# Mutating a nanobody against an Enterococcus IrrE-like protein

The target was the IrrE N-terminal-like domain-containing protein from Enterococcus.

Target sequence: MNDFENLLDKVNSEVPVIELPLEEDTGYTGLYRNNRIYLDKTKSDRKKKVVLAEEFGHHKRTIGNILNYKDPEAWKEEWRARRYGIELLITLDDLLDCALNGCNNIYECSEHLNVTPEFFEDTLLHYFNKYGKYHYHRNFKFTFDNEFIFVESLKVFG

Starting nanobody, numbered sequentially along the chain: QVQLQESGGGLVQSGGSLRLSCAASRNISDFFRFGWYRQAPGNQRELVASIYRNGATFYVDSVKGRFTISRDIAENTVYLQMNSLNPEDTAVYYCKGRLAEGYGDREYWGKGTQVTVSS

A model of the two together, with the target as the first chain:
């Protein structure tokens, strides 16, 4: 099974996921409504994976008292759902794996992690906002930039 | 319903400059992200540059230092300044907006504007 099918199985165990010509009918590429996730079936599995992760974030936030979308602050709740999807799909260990395999830009990292380039941009922005420019994880120092991540071993050689 | 309309494309000699505009029918402050994409004949559409609501910008390696994405909230327009153009930049350029509202993703594309760079 590919990455999307694996995520779909996981999410379907908790909330029904329905694939249909959603964008043609509604303008949405993904939608969470009435305890169901809807995905546009015409998108690639890579695109559907990142959208599914975000819609699953909306499901999880429903228990957390999500506000009406007409609320002026509704964009913050959308970003919270996207941040959930980011941490679901891309951990610091995944970013370390990119660095250790010589992936140095958005396209190389997104290909390596099997996500869209836009999703990887969101990921860089998220982790920069969460940790700032520098962050330490395991024995490595992460340096977050707009377009890439530097990772350095903290081992001292005498 | 949102409309995005690109303009500013055309024919330019290698080494020249163009500025693309993306006018939106809705306040650009409502969008979480705008991106410029391009598609040459026989290729897939590829990301070129993006700008986020908070002002963060991203560029692909092939355009870094040559292209600049910006926005003007008062004119409700997103720009792509393209300098030091070369024939490999020849493509149809598209503007994409991602609207940040509700429990769904809304993406809007313009119809594209042709950029042709002659040697």
């Amino acid at each position: 099974m590919n990455d999307f099918e694996n995520l779909l199985d996981k999410v379907n165990s908790e909330v029904p996921v329905i694939e249909l010509p959603l964008e043609e009918d509604t303008g949405y590429t993904g939608l969470y409504r009435n305890n169901r996730i809807y995905l546009d079936k015409t998108k690639s599995d890579r695109k559907k994976k990142v959208v599914l992760a975000e819609e699953f974030g909306h499901h999880k936030r429903t228990i957390g008292n999500i506000l009406n979308y007409k609320d002026p602050e509704a964009w913050k709740e959308e970003w919270r759902a996207r941040r959930y999807g980011i941490e679901l799909l891309i951990t610091l260990d995944d970013l370390l794996d990119c660095a250790l395999n010589g992936c140095n830009n958005i396209y190389e990292c997104s290909e390596h992690l099997n996500v869209t380039p836009e999703f990887f941009e969101d990921t860089l922005l998220h982790y920069f906002n969460k940790y700032g420019k520098y962050h330490y994880h395991r024995n490595f120092k992460f340096t977050f930039d707009n377009e890439f991540i530097f990772v350095e071993s903290l081992k001292v050689f005498g | 319903q949102v409309q995005l309309q690109e303009s500013g494309g055309g024919l330019v000699q290698s080494g020249g400059s163009l500025r693309l505009s993306c006018a939106a029918s809705r306040n650009i402050s409502d969008f979480f992200r705008f991106g410029w994409y391009r598609q040459a004949p026989g290729n897939q559409r590829e990301l070129v540059a993006s700008i986020y609501r908070n002002g963060a910008t991203f560029y692909v390696d092939s355009v870094k230092g040559r292209f600049t994405i910006s926005r003007d909230i008062a004119e409700n327009t997103v720009y792509l300044q393209m300098n030091s153009l070369n024939p490999e930049d020849t493509a149809v350029y598209y503007c994409k907006g991602r609207l940040a509202e509700g429990y769904g993703d809304r993406e809007y594309w313009g119809k594209g504007t042709q950029v042709t760079v002659s040697s």

Every structure and binding outcome described here was computed, not measured.

## F58R + D105A

F58R + D105A was predicted to destabilize the complex severely, leaving no reliable pose. In the starting design, CDR2's Phe58 lay against target Ile106, Glu121, Leu124, Asn146 and Glu147, while CDR3's Asp105 formed a salt bridge with target Arg82. Either substitution could have been responsible.

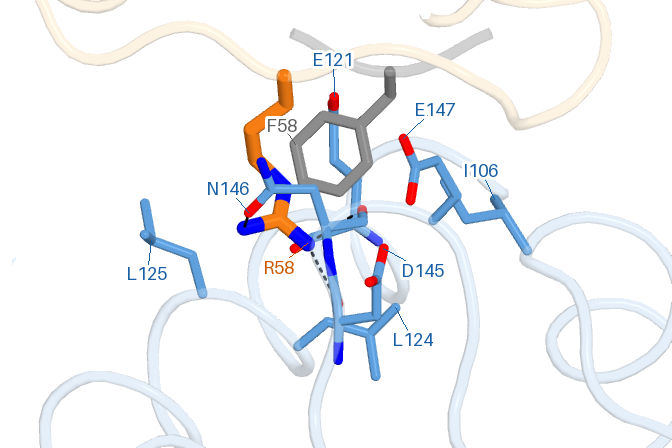
F58R near target Ile106, Glu121 and Leu124, with the old side chain gray, the new one orange and target residues blue. The close-ups each come from a single predicted structure, whose polar contacts are dashed; the description keeps to bonds found in a majority of the models.

## R98Y + G104V

R98Y + G104V was predicted to be strongly deleterious. In CDR3, Arg98 had formed salt bridges with target Glu118 and Asp122, and Gly104 had skimmed target Tyr28, Gly30 and Leu31. Valine may have crowded that space, but without a dependable pose the cause stayed uncertain.

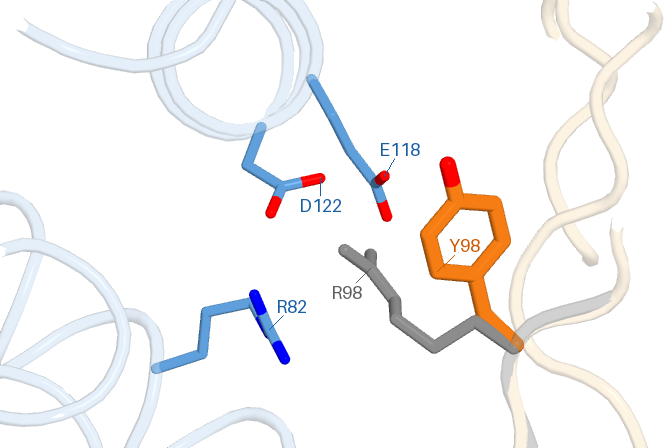
R98Y, laid onto the lead's pose, with target Arg82, Glu118 and Asp122.

## F32Y

F32Y was predicted to be neutral and was not kept. This CDR1 ring still rested on target Trp79, now also touching Arg82 and hydrogen-bonding to Asp122. The nanobody's Tyr52 lost some contact with that same aspartate, perhaps cancelling the gain.

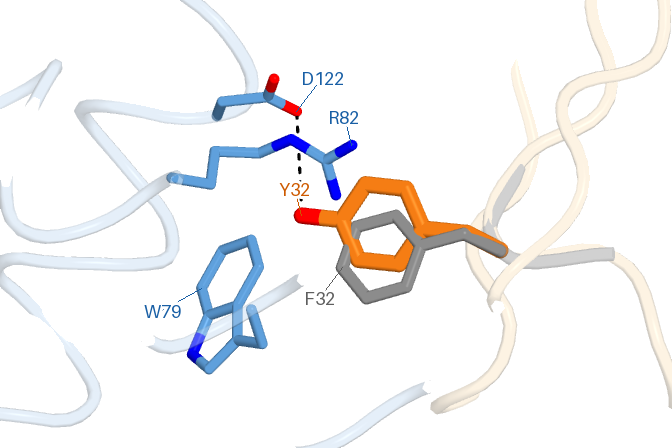
F32Y with target Trp79, Arg82 and Asp122.

## Y52F

Y52F was less likely to bind, by the model. The CDR2 ring still packed against target Glu121, Asp122 and Leu125, but removing its hydroxyl erased the hydrogen bonds to both acidic residues. Packing alone apparently could not satisfy this polar patch.

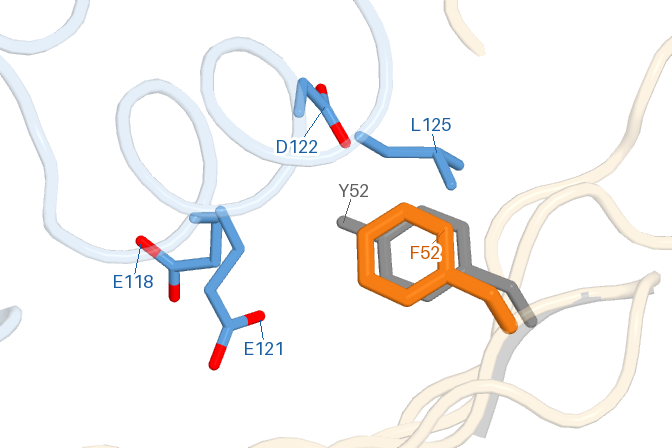
Y52F with target Glu121, Asp122 and Leu125.

## G104N

G104N was predicted to destabilize the complex. Asparagine pressed against target Tyr28 and Leu31, which glycine had only brushed, and the neighboring Asp105 lost its backbone hydrogen bonds to target Thr29 and Gly30. Glycine's small size or flexibility probably allowed CDR3 to pair with this strand.

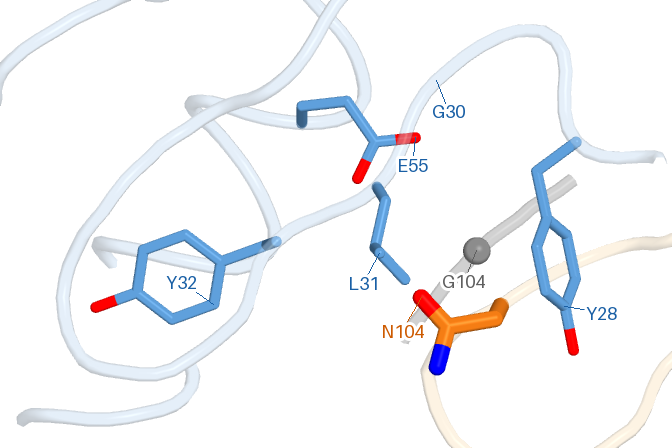
G104N with target Tyr28, Gly30 and Leu31.

## Y59F

Y59F left predicted binding essentially unchanged, and the starting design remained the current lead. Either CDR2 ring only grazed target Glu147, so this hydroxyl seemed dispensable.

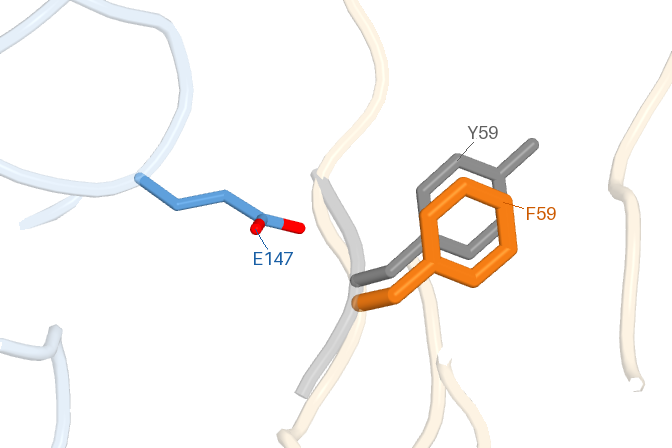
Y59F beside target Glu147.

## Y52M + F58E

Y52M + F58E was far less likely to bind, by the model, and yielded no trustworthy pose. Methionine could not reproduce Tyr52's hydrogen bonds, and glutamate would put negative charge near target Glu121 and Glu147. Both were plausible, unproven causes.

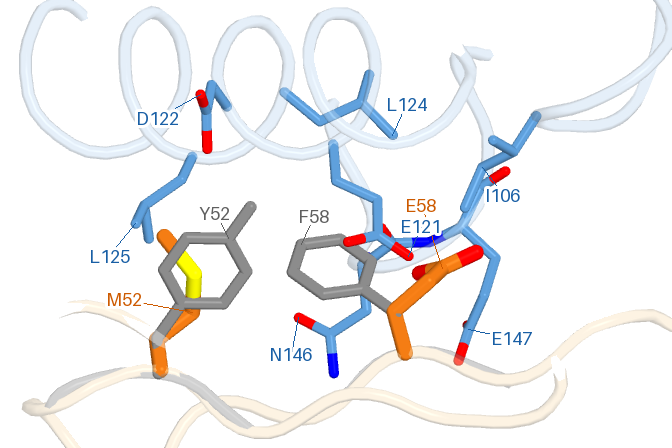
Y52M + F58E, laid onto the lead's pose, with target Ile106, Glu121, Asp122 and Glu147.

## N54S + D105T

N54S + D105T was predicted to stabilize the complex and became the current lead. CDR2 position 54 stayed at the fringe of target Leu125. Thr105 kept the backbone bonds to target Thr29 and Gly30 and traded the Arg82 salt bridge for a hydrogen bond to Glu55. Removing a negative charge near target Glu54 may have helped, although neither mutation was tested alone.

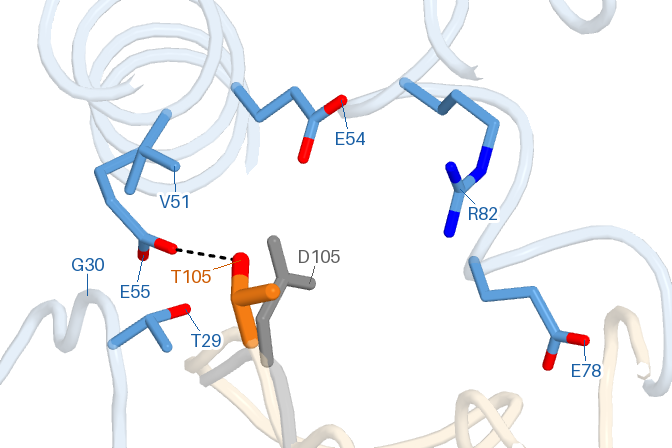
D105T with target Thr29, Gly30, Glu54, Glu55 and Arg82.

## R98V

R98V was predicted to be beneficial and was carried forward. Arg98 had bridged to target Glu118 and Asp122, but also pressed against the like-charged Arg82, which valine scarcely reached. The nanobody's Arg33 switched from Glu118 and Glu121 to Asp122, itself approaching Arg82. Relief of repulsion at position 98 may have outweighed the lost salt bridges.

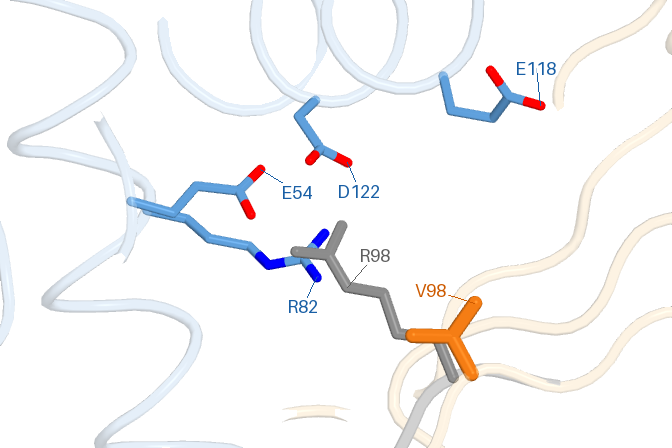
R98V with target Arg82, Glu118 and Asp122.

## F32L + V98E

F32L + V98E was predicted to be neutral and was set aside. Glu98 formed a salt bridge with target Arg82. Leu32 kept phenylalanine's contact with target Glu78 but exchanged Trp79 and Arg82 for Trp75. The changes may have offset each other, or neither mattered much.

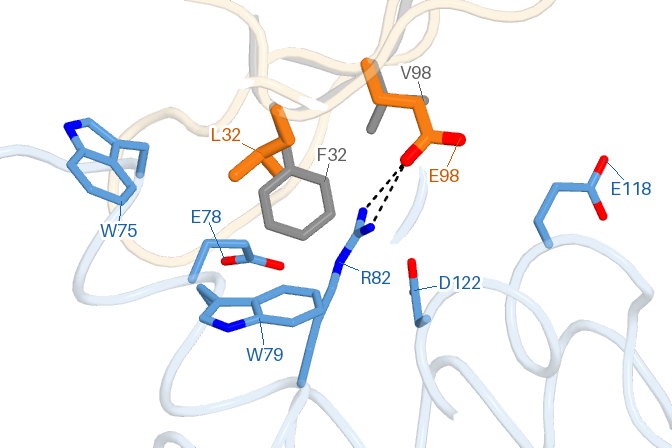
F32L + V98E with target Trp75, Glu78, Trp79 and Arg82.

## Y52W + Y59K

Y52W + Y59K was predicted to be deleterious. Trp52 retained one hydrogen bond to target Asp122 but lost tyrosine's packing there and its bond to that residue's backbone. Lys59 leaned on target Glu147, while framework Asp61 lost target Asn105. A poorer fit at position 52 would echo Y52F, though lysine could also have contributed.

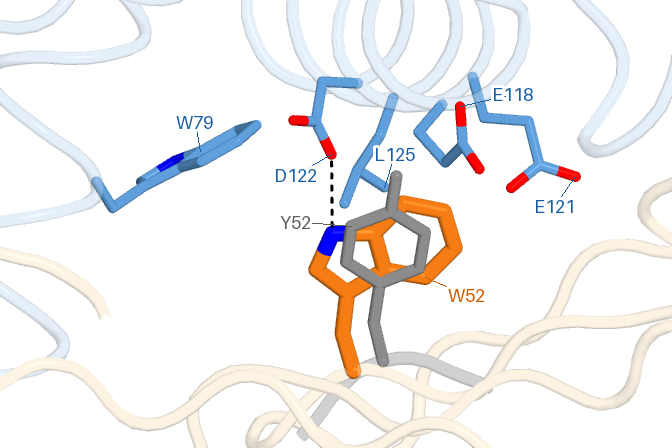
Y52W with target Glu121, Asp122 and Leu125.

## I28V + F58M

I28V + F58M made no appreciable predicted difference and was not adopted. CDR1 position 28 had no persistent target contact with either residue. Met58 lost target Ile106 and Glu147 but still covered Glu121, Leu124, Leu125 and Asn146, suggesting that a flexible hydrophobic chain could replace the ring.

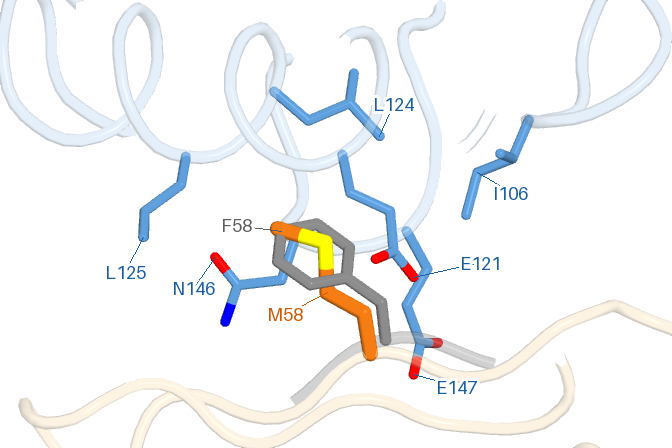
F58M with target Ile106, Glu121, Leu124 and Leu125.

## F34M + R53G

F34M + R53G was more likely to bind, by the model, and became the current lead. CDR1 position 34 made no lasting target contact before or after. In CDR2, glycine gave up most of Arg53's contact with target Trp75, and Ser54 settled there instead. Tyr52 regained a hydrogen bond to target Glu121, though other contacts were lost. The loops may have seated better, but neither mutation could be credited individually.

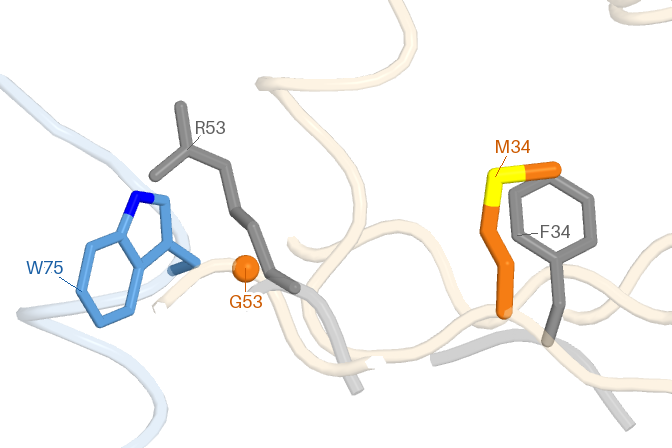
F34M + R53G with target Trp75.

## Y103G

Y103G was predicted to be neutral, so tyrosine stayed. Glycine lost the ring's packing against target Tyr32, His58 and Lys70 but preserved the backbone hydrogen bond to Tyr32. This part of CDR3 seemed to depend more on its main chain than its side chain.

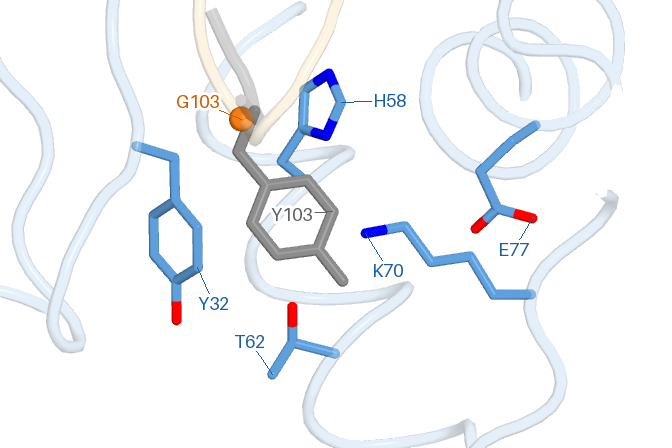
Y103G with target Tyr32, His58 and Lys70.

## S29T

S29T neither stabilized nor destabilized the modelled complex and was dropped. Serine and threonine at this CDR1 position both made only glancing contact with target Trp75, probably leaving the extra methyl little to do.

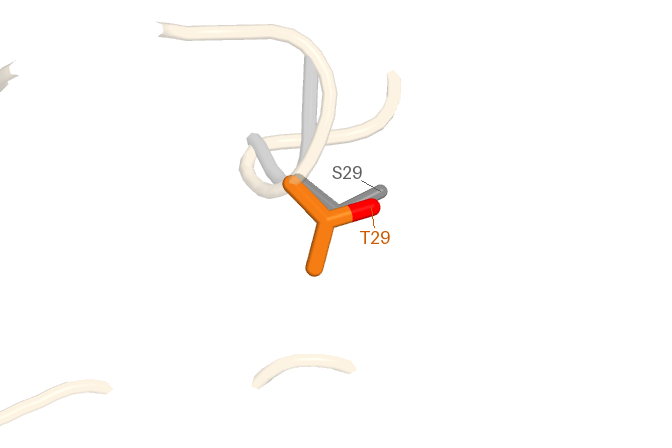
S29T, with no target residue close enough to be drawn.

## F58Y

F58Y was about as likely to bind as the current lead, by the model, and was not retained. The ring stayed on target Ile106 and Glu121 and swapped Asn146 for Glu147. The added hydroxyl gained no hydrogen bond, consistent with a mainly packing role.

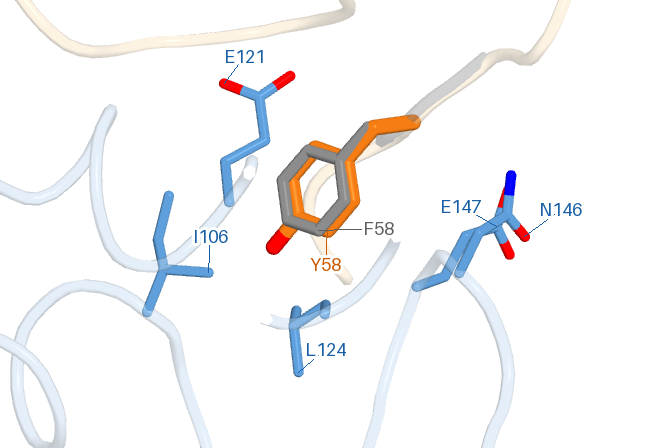
F58Y with target Ile106, Glu121, Asn146 and Glu147.

## S50Y + S54I

S50Y + S54I was predicted to destabilize the complex greatly. In CDR2, Tyr50 packed against target Glu121 where serine had hydrogen-bonded to it, and Tyr52 also lost its bond to that glutamate. Ile54 touched target Trp75, as serine had. Covering a carboxylate while removing its partners was a likely cost, although the mutations were not separated.

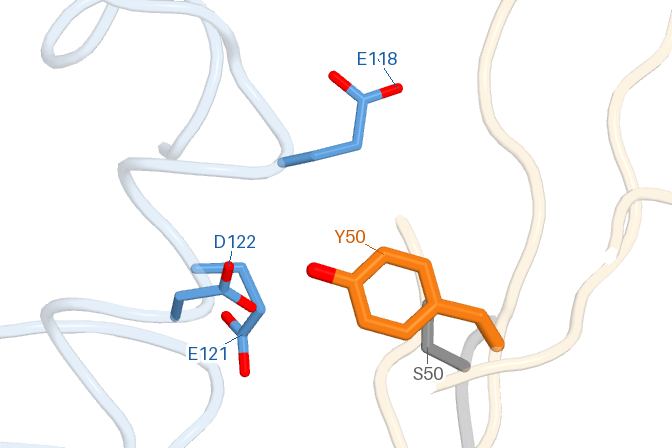
S50Y with target Glu118, Glu121 and Asp122.

## The final design

The best design carried F34M + R53G + N54S + R98V + D105T. It had a confidently modelled interface and was predicted to be far more likely to bind than the starting nanobody.

Final sequence: QVQLQESGGGLVQSGGSLRLSCAASRNISDFFRMGWYRQAPGNQRELVASIYGSGATFYVDSVKGRFTISRDIAENTVYLQMNSLNPEDTAVYYCKGVLAEGYGTREYWGKGTQVTVSS

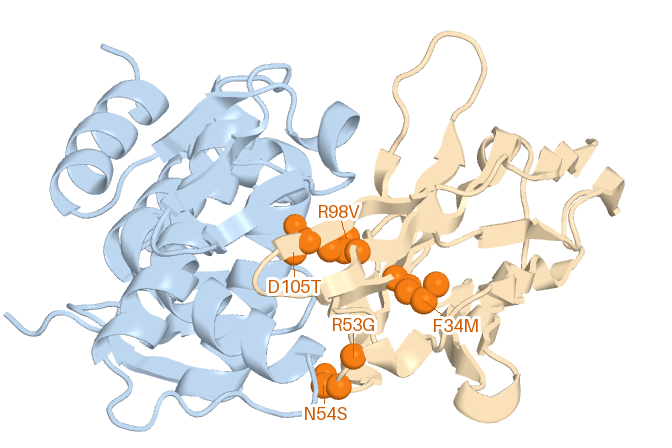
The final complex, with the target pale blue, the nanobody pale orange and side chains that differ from the start as orange spheres.

## What this target wants from a binder

The predictions favored polar partners for the target's acidic helix. Nanobody Ser50 and Tyr52 hydrogen-bonded to target Glu121, Tyr37 and Lys96 engaged Glu118, and Arg33 and Tyr52 held Asp122. Of these, only Tyr52's hydroxyl was tested in isolation, and it mattered. Nearby, position 58 accepted phenylalanine, tyrosine or methionine, while an aromatic residue at 32 covered target Trp79, with leucine also tolerated in one pair.

In CDR3, the models favored backbone pairing with the target strand from Thr29 to Tyr32, with glycine at 104 and, tentatively, threonine at 105. Tyr103's ring was dispensable. Position 98, facing target Arg82, did better with valine than arginine.

The predictions argued against losing Tyr52's hydroxyl or enlarging Gly104. They also cautioned against bulk at position 50 and charge at 58, although those changes were seen only alongside other mutations.